Reading an antibody interface on acyl carrier protein, one variant at a time

The target is a bacterial acyl carrier protein, the small helical protein that carries growing fatty-acid chains during their synthesis. The binder is an antibody Fv, one heavy-chain and one light-chain variable domain. No assay stands behind what follows: structures and binding outcomes alike are computed by a model, not measured. Residues are numbered sequentially along each chain as shown.

Target sequence: MQVKIRTFITENMNSRYEEADFIDSDNFFELGYVNSLFAMKLVTFIESEFNIELDVEDIDINNFSSVDNIVELINKKKKDN

Starting design: VH: QVQLVQSGAEVKKPGSSVKVSCKASGGTDDYYYDSWVRQAPGQGLEWMGWINPNTGRTNYAQKFQGRVIITADESSNTAYMELNSLKSEDTAVYYCAKDIFYLTLSSGSFNLDYTTIWGQGTMVTVSS VL: DIVLTQTPLSLPVSLGDQASISCRSSQSLLDKKGNNWLHWYLQKPGQSPKLLIYKASNRESGVPDRFSGSGSGTDFTLKISRVEAEDLGVYFCSQAEFNTPWTFGAGTKLELK

Modelled complex:
């Protein structure tokens, strides 16, 4: 799960940070590695890759800001599916 | 700007099926559902269901569950609605619509905006 | 299921009048972030619906500022400050949010006296 999420973030990072590194607890929005267009791509990726449905309450920066937070969200939603 | 163009009007017999197409004039990176809404003559709007083209999941209104099939072909930017076992009360204009959500980052939080884009409608007449 | 009740069902006006249309929801449409997932449409004869107001109070691009939406939770209002001929038609409120079914009100016909 983490590898897929890290790969997706890396593939969609701003090109000026293409070689930048981050850890699973880093807030990649605060680091400026990604932009606002990435936010919607991330929602799409999570639903498609992990076969879950997000609701409006799930669409929160605190759920999406790091690999660790995304993993926690996915695990929560998989129990609800 | 994306435009939705639907297939032409159809005349059907009771018990048959209809499949209406809805072609988009371009893709979008915005998140969306392909929704279908019908309107019987002189009546209000009735939501039939949608497909999430990213997951392939469908959500159908209870009234149409078991009779409606909504599909999407991302390679052709075309959504389809098939309604089976037609009855005279299925005579209506059938609309496709894209239910579009925009996500933006503002002051460290997500702002979720919304719009819809509608097709021109397809008249389906069911008569003996 | 969410039920949307519009009042009035018919609203006769003169051009230049202020018009007000109510939509009441059987359930709160307010999310935890303060968004109200209630939308307003205008349908003119022979046309598909056109979005006017999204999330209770936000005007869609190209919609004149004489249209305004207000309300929260279960009670919502669409106002037209000065009705013009192009504003005539049927107004629908609608509930729609991320990953949920849509709901429509029965409509309010705005027509000349």
């Amino acid at each position: 799960m983490q590898v897929k999420i890290r790969t997706f973030i890396t593939e969609n990072m701003n090109s000026r940070y293409e070689e930048a590194d981050f850890i699973d607890s880093d807030n990649f929005f605060e680091l400026g590695y990604v932009n606002s267009l990435f936010a919607m791509k991330l929602v799409t990726f999570i639903e498609s890759e992990f076969n879950i449905e997000l609701d409006v309450e799930d669409i929160d920066i605190n759920n999406f800001s790091s690999v660790d937070n995304i993993v926690e969200l996915i695990n929560k939603k998989k129990k609800d599916n | 700007q994306v435009q939705l163009v639907q297939s032409g009007a159809e005349v059907k017999k009771p018990g048959s099926s209809v499949k209406v197409s809805c072609k988009a004039s371009g893709g979008t990176d915005d998140y969306y559902y392909d929704s279908w809404v019908r309107q019987a003559p002189g009546q209000g709007l009735e939501w039939m269901g949608w497909i999430n083209p990213n997951t392939g999941r469908t959500n159908y209104a209870q009234k149409f569950q078991g009779r409606v099939i909504i599909t999407a072909d991302e390679s052709s930017n075309t959504a389809y609605m098939e309604l089976n076992s037609l009855k005279s009360e299925d005579t209506a204009v059938y609309y496709c619509a894209k239910d579009i959500f925009y996500l933006t980052l503002s002051s460290g939080s997500f702002n979720l905006d919304y719009t819809t884009i509608w097709g021109q409608g397809t008249m389906v007449t069911v008569s003996s | 299921d969410i039920v949307l009740t519009q009042t009035p069902l018919s609203l006769p006006v003169s051009l230049g009048d202020q018009a007000s249309i109510s939509c009441r929801s059987s359930q709160s449409l307010l999310d935890k972030k303060g968004n109200n997932w209630l939308h307003w449409y205008l349908q003119k004869p022979g046309q598909s619906p056109k979005l006017l107001i999204y999330k209770a109070s936000n005007r869609e691009s190209g919609v004149p500022d004489r249209f305004s939406g207000s309300g929260s939770g279960t009670d919502f209002t669409l106002k037209i400050s000065r009705v013009e001929a192009e504003d005539l038609g049927v107004y629908f409120c609608s509930q729609a949010e991320f990953n949920t079914p849509w709901t429509f009100g029965a409509g309010t016909k705005l027509e000349l006296k």

The starting design sits over target helices and the loop from Asn51 to Asp60. On the heavy-chain side, Tyr31 in CDR-H1 hydrogen-bonds to target Glu47 and lies against Met40 and Thr44. In CDR-H3, Leu103 meets Ala39, Met40 and Ile59, while Phe110 covers a greasy patch including Phe29, Ile61 and Phe64. On the light-chain side, Phe98 in CDR-L3 rests on Leu54, Val56 and Ile59, and the Asn99 side chain hydrogen-bonds to Glu47 and to the backbone of Leu54. Each variant below is compared with the template, meaning the best design so far.

1. Does heavy-chain p.Ser109Val reduce the binder's affinity for the target? No, affinity is predicted to hold steady, and the template stays as it is. Ser109, in CDR-H3, only grazes target Ile61, and Val109 makes no lasting contact at all. With so little at stake in either form, a small polar-to-greasy swap probably has little to act on.

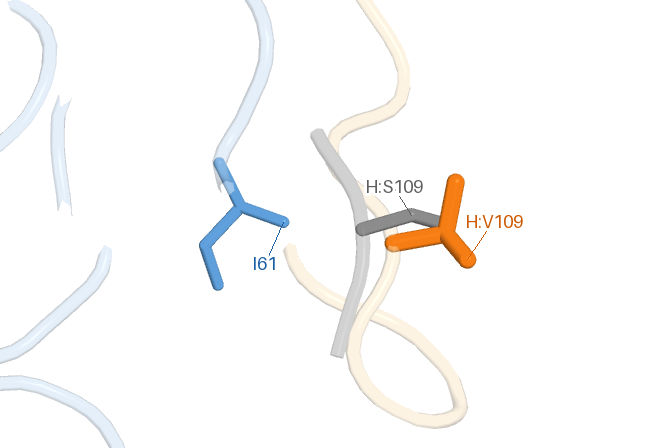
Close-up of heavy-chain p.Ser109Val near target Ile61, with the old side chain in gray, the new one in orange and the target in blue. Each close-up shows one of several predicted models, with close polar atoms joined by dashes; some don't hold up in repeat predictions, and the text doesn't count them.

2. Is the light-chain p.Ala96Phe variant likely to gain or lose affinity for the target? It is predicted to gain, plainly, and Phe96 is carried into the template. Residue 96 is in CDR-L3, yet neither Ala nor the much larger Phe reaches the target directly. Elsewhere, heavy-chain Leu112 picks up Val56 while Leu105 lets go of Phe29. The benefit may be indirect, with the bulky ring steadying the surrounding loops, but the contacts do not establish this.

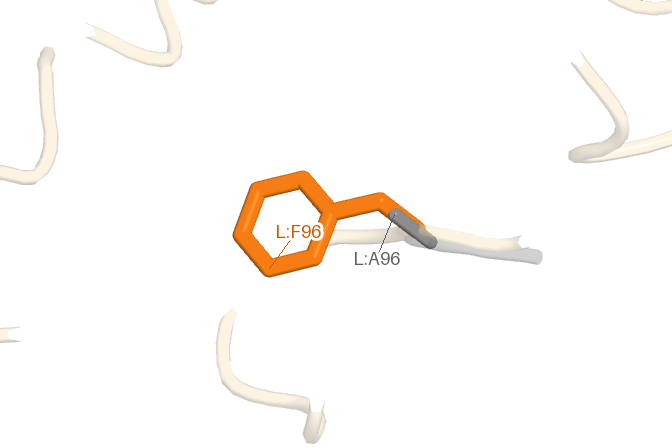
Close-up of light-chain p.Ala96Phe, with no target residue close enough to be drawn.

3. What is the consequence of heavy-chain p.Leu103Tyr + light-chain p.Phe98Leu for target engagement? Much weaker engagement is predicted, so the template is kept. In the template, Leu103 in CDR-H3 nestles against target Ala39, Met40 and Ile59, and Phe98 in CDR-L3 covers Val43, Leu54 and Ile59. The model cannot place either replacement reliably, so their new contacts are unknown. Both substitutions alter side chains in a greasy contact area, which may be why the loss is large, but the pair does not show which matters more.

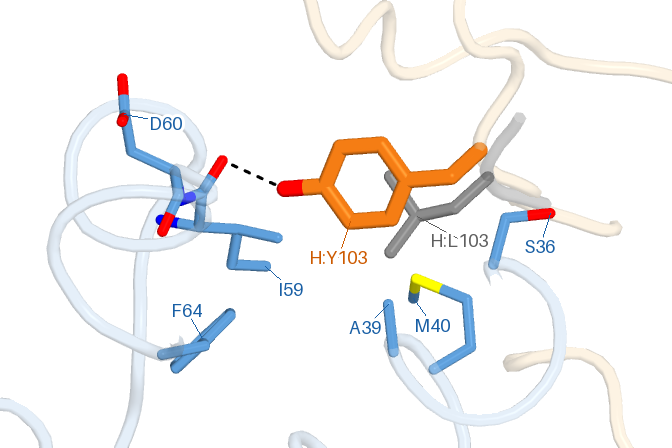
Close-up of heavy-chain p.Leu103Tyr, with target Ser36, Ala39, Met40, Ile59, Asp60 and Phe64 drawn.

4. Does heavy-chain p.Asp30Asn + p.Phe110Leu leave binding unchanged? No, binding is predicted to go up, plainly, and both substitutions join the template. Asp30, in CDR-H1, has no lasting contact, and Asn30 just brushes target Met40. In CDR-H3, Phe110 spans six target residues, whereas the smaller Leu110 keeps only Ala39 and Ile61. Fewer contacts do not explain a gain. Removing a negative charge opposite a target rich in acidic residues may help, but the two substitutions are not separated here.

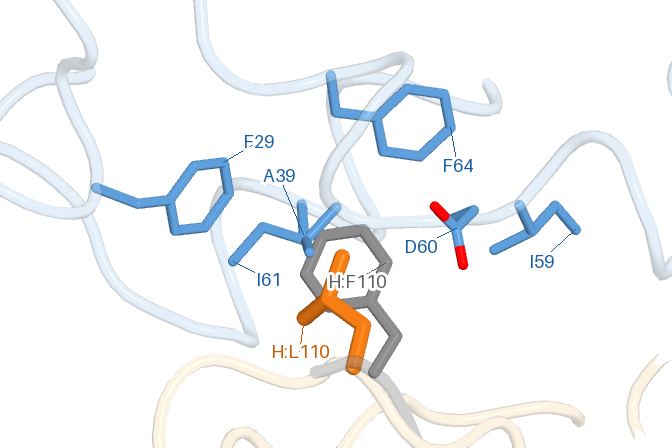
Close-up of heavy-chain p.Phe110Leu, with target Phe29, Ala39, Ile59, Asp60, Ile61 and Phe64 drawn.

5. Is the heavy-chain p.Asn54Gly + light-chain p.Lys32Ser + p.Glu97Gln variant affinity-enhancing, affinity-reducing or neutral toward the target? It is predicted to be affinity-enhancing, plainly, and all three substitutions enter the template. In CDR-H2, Asn54 lies against target Thr44, while Gly54 only skims Thr44 and Ser48. In CDR-L1, residue 32 keeps its backbone hydrogen bond to Glu57, and Ser32 adds one from its side chain. In CDR-L3, Glu97 sits against Val56, which Gln97 merely brushes. Losing the charge of Glu97 beside a greasy residue may help, but no single substitution can claim the gain.

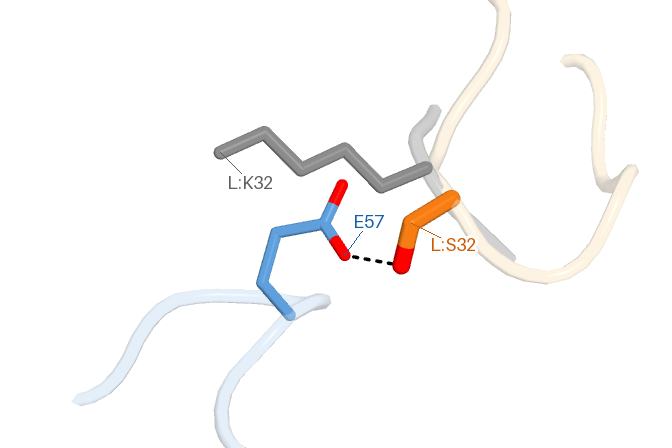
Close-up of light-chain p.Lys32Ser beside target Glu57.

6. Does heavy-chain p.Asp29Thr + p.Phe101Leu reduce the binder's affinity for the target? Yes, affinity is predicted to fall, plainly, and the template is unchanged. Asp29, in CDR-H1, lies against target Leu37 and Lys41; Thr29 has only a faint touch on Leu37. In CDR-H3, Phe101 skims Met40, while Leu101 settles on Met40 and Val43. That new greasy contact does not rescue the pair. Losing a negative charge beside positively charged Lys41 is a plausible cause, though the two substitutions are tested only together.

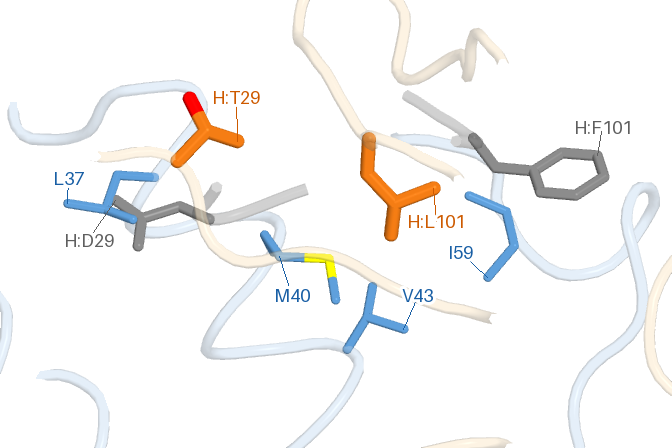
Close-up of heavy-chain p.Phe101Leu and p.Asp29Thr, the old binder laid onto the new pose, with target Leu37, Met40, Val43 and Ile59 drawn.

7. Is the heavy-chain p.Ser107Gly variant likely to gain or lose affinity for the target? Neither; affinity is predicted to hold, and the template stays. Residue 107 is in CDR-H3 but has no lasting target contact as Ser or as Gly. Removing a small side chain that does no work at the interface would be expected to change little.

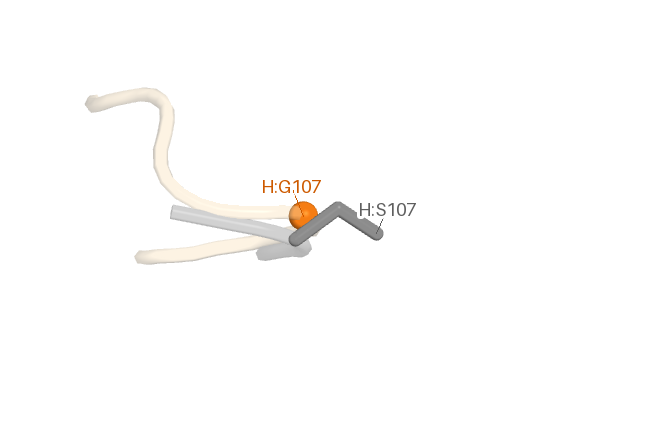
Close-up of heavy-chain p.Ser107Gly, with no target residue close enough to be drawn.

8. What is the consequence of light-chain p.Asn99Asp for target engagement? Much weaker engagement is predicted, and the template keeps Asn99. In CDR-L3, the Asn99 side chain hydrogen-bonds to target Glu47 and to the backbone of Leu54, and rests against Glu53. Asp99 is almost the same size but negatively charged, and it ends up near both Glu47 and Glu53. Repulsion between like charges is the likely reason. A new salt bridge from heavy-chain Arg57 to Glu47 does not make up for it.

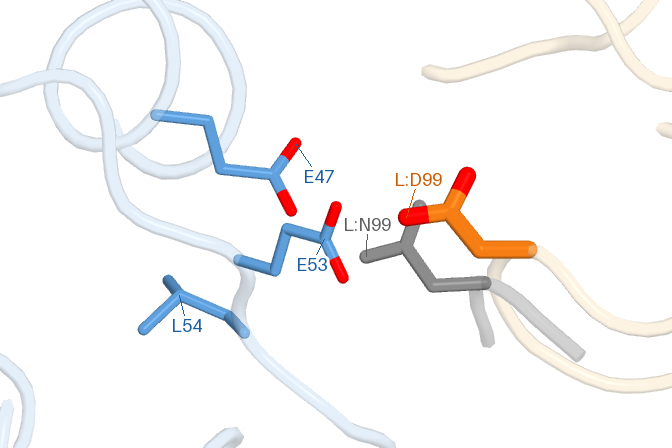
Close-up of light-chain p.Asn99Asp, with target Glu47, Glu53 and Leu54 drawn.

9. Does light-chain p.Asp31Glu leave binding unchanged? Yes, binding is predicted to stay about the same, and the template is kept. Asp31, in CDR-L1, just reaches target Val56 and Glu57; the longer Glu31 rests more firmly on both. The charge is negative either way, so the extra reach probably brings no clear advantage beside acidic Glu57.

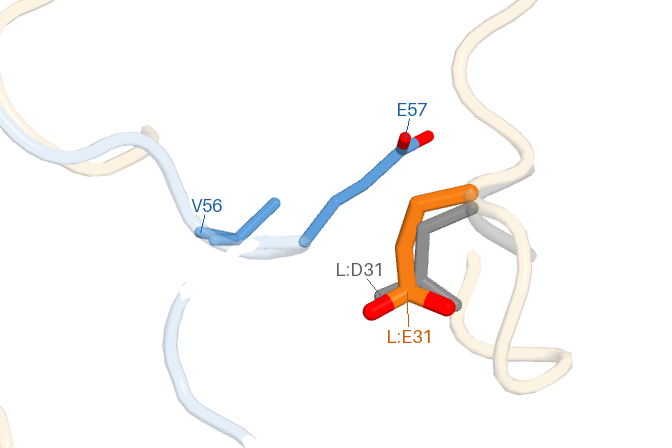
Close-up of light-chain p.Asp31Glu, with target Val56 and Glu57 drawn.

10. Is the heavy-chain p.Leu110Ile + light-chain p.Gln97Tyr + p.Phe98Val variant affinity-enhancing, affinity-reducing or neutral toward the target? It is predicted to be strongly affinity-reducing, and the template stands. In CDR-H3, Ile110 keeps target Ile61 but drops Ala39. In CDR-L3, Tyr97 gains a firmer hold on Val56, while Val98 keeps Ile59 and gives up Val43 and Asp55. The smaller side chain at 98 may leave greasy surface uncovered, but with three substitutions at once the blame stays shared.

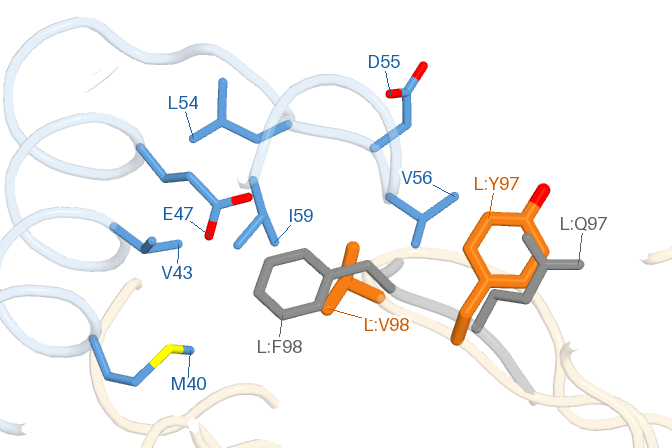
Close-up of light-chain p.Phe98Val and p.Gln97Tyr, with target Met40, Val43, Glu47, Leu54, Asp55, Val56 and Ile59 drawn.

11. Does heavy-chain p.Phe101Tyr + p.Tyr114Leu reduce the binder's affinity for the target? Yes, a plain drop is predicted, and neither substitution is kept. Both residues are in CDR-H3. Residue 101 only skims target Met40 as Phe or as Tyr, and residue 114 has no lasting contact in either form. Nearby, heavy-chain Leu112 loses Ile59 and light-chain Phe98 loses Asp55. These modest shifts do not clearly explain the drop.

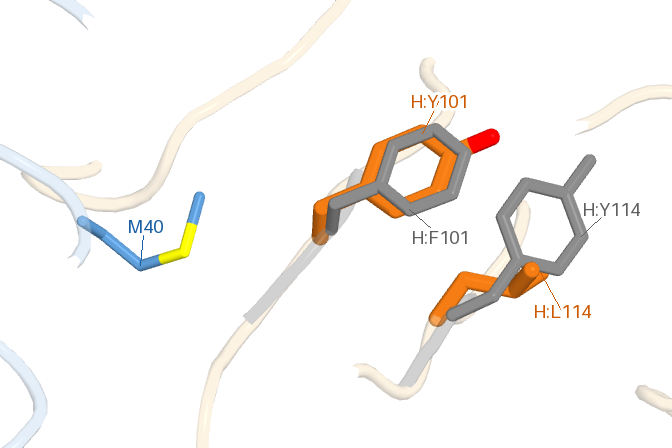
Close-up of heavy-chain p.Phe101Tyr and p.Tyr114Leu, with target Met40 drawn.

12. Is the heavy-chain p.Arg57Leu variant likely to gain or lose affinity for the target? Neither; affinity is predicted to hold, and Arg57 remains in the template. In CDR-H2, Arg57 hydrogen-bonds to target Asn51 and forms a salt bridge with Glu53. Leu57 can do neither, and simply rests against Glu53. The contacts alone would suggest a loss, so they do not explain this result.

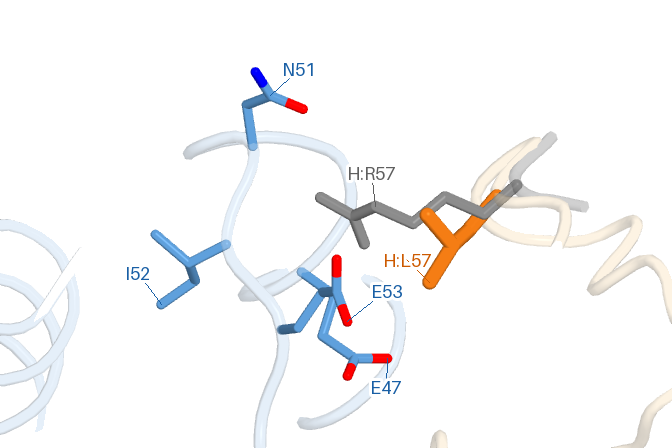
Close-up of heavy-chain p.Arg57Leu, with target Glu47, Asn51, Ile52 and Glu53 drawn.

13. What is the consequence of light-chain p.Ser32Asp for target engagement? Probably no real change, by the model's prediction, and the template keeps Ser32. In CDR-L1, the backbone of residue 32 hydrogen-bonds to target Glu57 in both forms. Asp32 loses the side-chain hydrogen bond of Ser32 and places a like charge near Glu57. The retained backbone bond may help the site tolerate that charge.

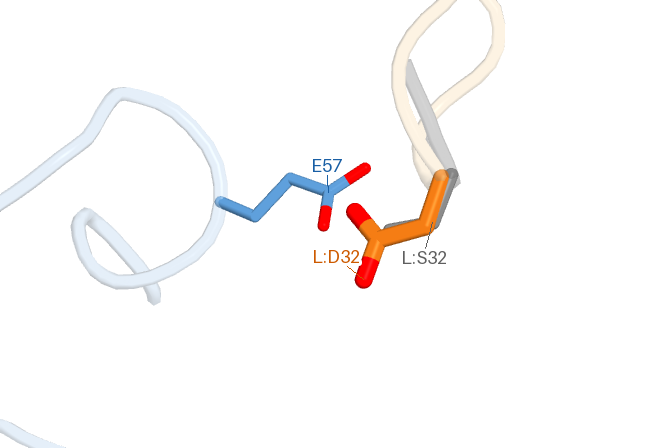
Close-up of light-chain p.Ser32Asp beside target Glu57.

14. Does heavy-chain p.Ser109Val, now tried on the updated template, leave binding unchanged? Yes, it is again predicted to be about level, and Ser109 stays. The slight touch on target Ile61 disappears once more, while heavy-chain Tyr31 gains Thr44. The earlier inference still fits: this CDR-H3 position has little contact to lose.

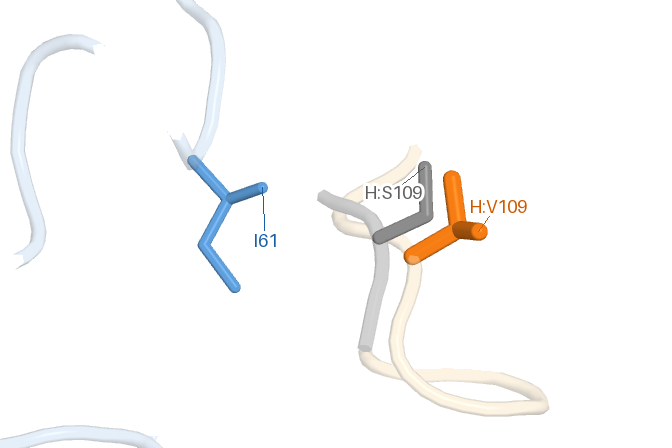
Close-up of heavy-chain p.Ser109Val on the updated template, with target Ile61 drawn.

15. Is the heavy-chain p.Tyr31Asp + p.Gly108Phe + light-chain p.Asn99Met variant affinity-enhancing, affinity-reducing or neutral toward the target? It is predicted to be strongly affinity-reducing, and the template is retained. In CDR-H1, Tyr31 rests on target Met40 and Val43 and hydrogen-bonds to Glu47; Asp31 keeps none of this. In CDR-H3, Gly108 grazes Ile61, and Phe108 finds no lasting contact. In CDR-L3, Met99 still touches Glu53 but loses the hydrogen bonds to Glu47 and Leu54. Lost polar contacts probably contribute, though the shares of the three substitutions are unknown.

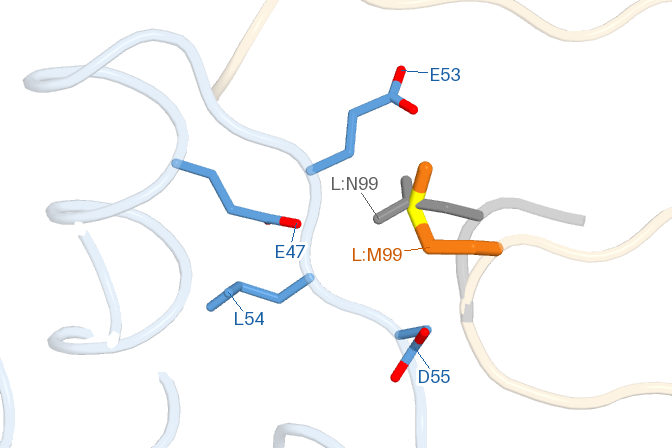
Close-up of light-chain p.Asn99Met, with target Glu47, Glu53, Leu54 and Asp55 drawn.

16. Does heavy-chain p.Leu110Gly reduce the binder's affinity for the target? No, affinity is predicted to stay about level, and the template keeps Leu110. In CDR-H3, Leu110 covers target Ala39 and Ile61, while Gly110 has no side chain to do so. Heavy-chain Leu105 now reaches Ser36 and Ile61, and Leu112 reaches Met40, though Leu103 loses Ala39 and Ile59. Neighboring greasy side chains may partly fill in.

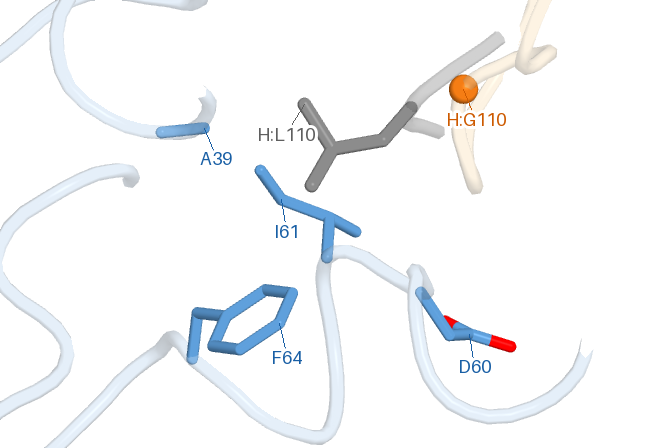
Close-up of heavy-chain p.Leu110Gly, with target Ala39, Asp60, Ile61 and Phe64 drawn.

The overall best is therefore the template formed at variant 5. It carries heavy-chain p.Asp30Asn + p.Asn54Gly + p.Phe110Leu and light-chain p.Lys32Ser + p.Ala96Phe + p.Glu97Gln. It is predicted to bind far better than the starting design, with moderate confidence in its modelled interface.

Final design: VH: QVQLVQSGAEVKKPGSSVKVSCKASGGTDNYYYDSWVRQAPGQGLEWMGWINPGTGRTNYAQKFQGRVIITADESSNTAYMELNSLKSEDTAVYYCAKDIFYLTLSSGSLNLDYTTIWGQGTMVTVSS VL: DIVLTQTPLSLPVSLGDQASISCRSSQSLLDSKGNNWLHWYLQKPGQSPKLLIYKASNRESGVPDRFSGSGSGTDFTLKISRVEAEDLGVYFCSQFQFNTPWTFGAGTKLELK

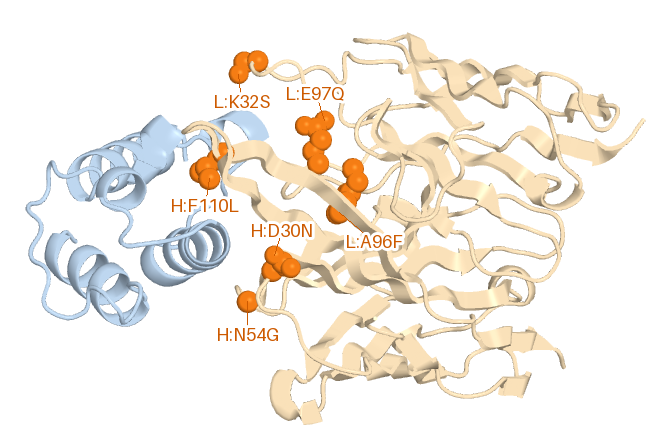
The whole final complex, with the target in pale blue, the binder in pale orange and the side chains that differ from the start as orange spheres.

What does this target want from a binder? The predictions favor a neutral, polar Asn at light-chain 99, where it can hydrogen-bond to Glu47 and the Leu54 backbone. This is the clearest lesson, because Asp alone is costly there; Met also appears in a poor variant, but with other substitutions.

Around that anchor, they favor greasy side chains: Phe at light-chain 98 and Leu at heavy-chain 103, covering the surface around Met40, Val43 and Ile59. Tyr at heavy-chain 31 adds greasy contact and a hydrogen bond to Glu47, and Asp at heavy-chain 29 suits the neighborhood of Lys41. Replacements at these four positions fare badly only in combinations, so their individual worth is less certain. Phe at light-chain 96 helps on its own, without touching the target.

Other positions look forgiving. Heavy-chain 57 and 110 tolerate the loss of their contacts, and heavy-chain 107 and 109 contribute little. Above all, the predictions favor keeping negative charge away from Glu47 and Glu53 at light-chain 99. That is not a ban on acids everywhere: near Glu57, light-chain 31 and 32 accept them without predicted harm.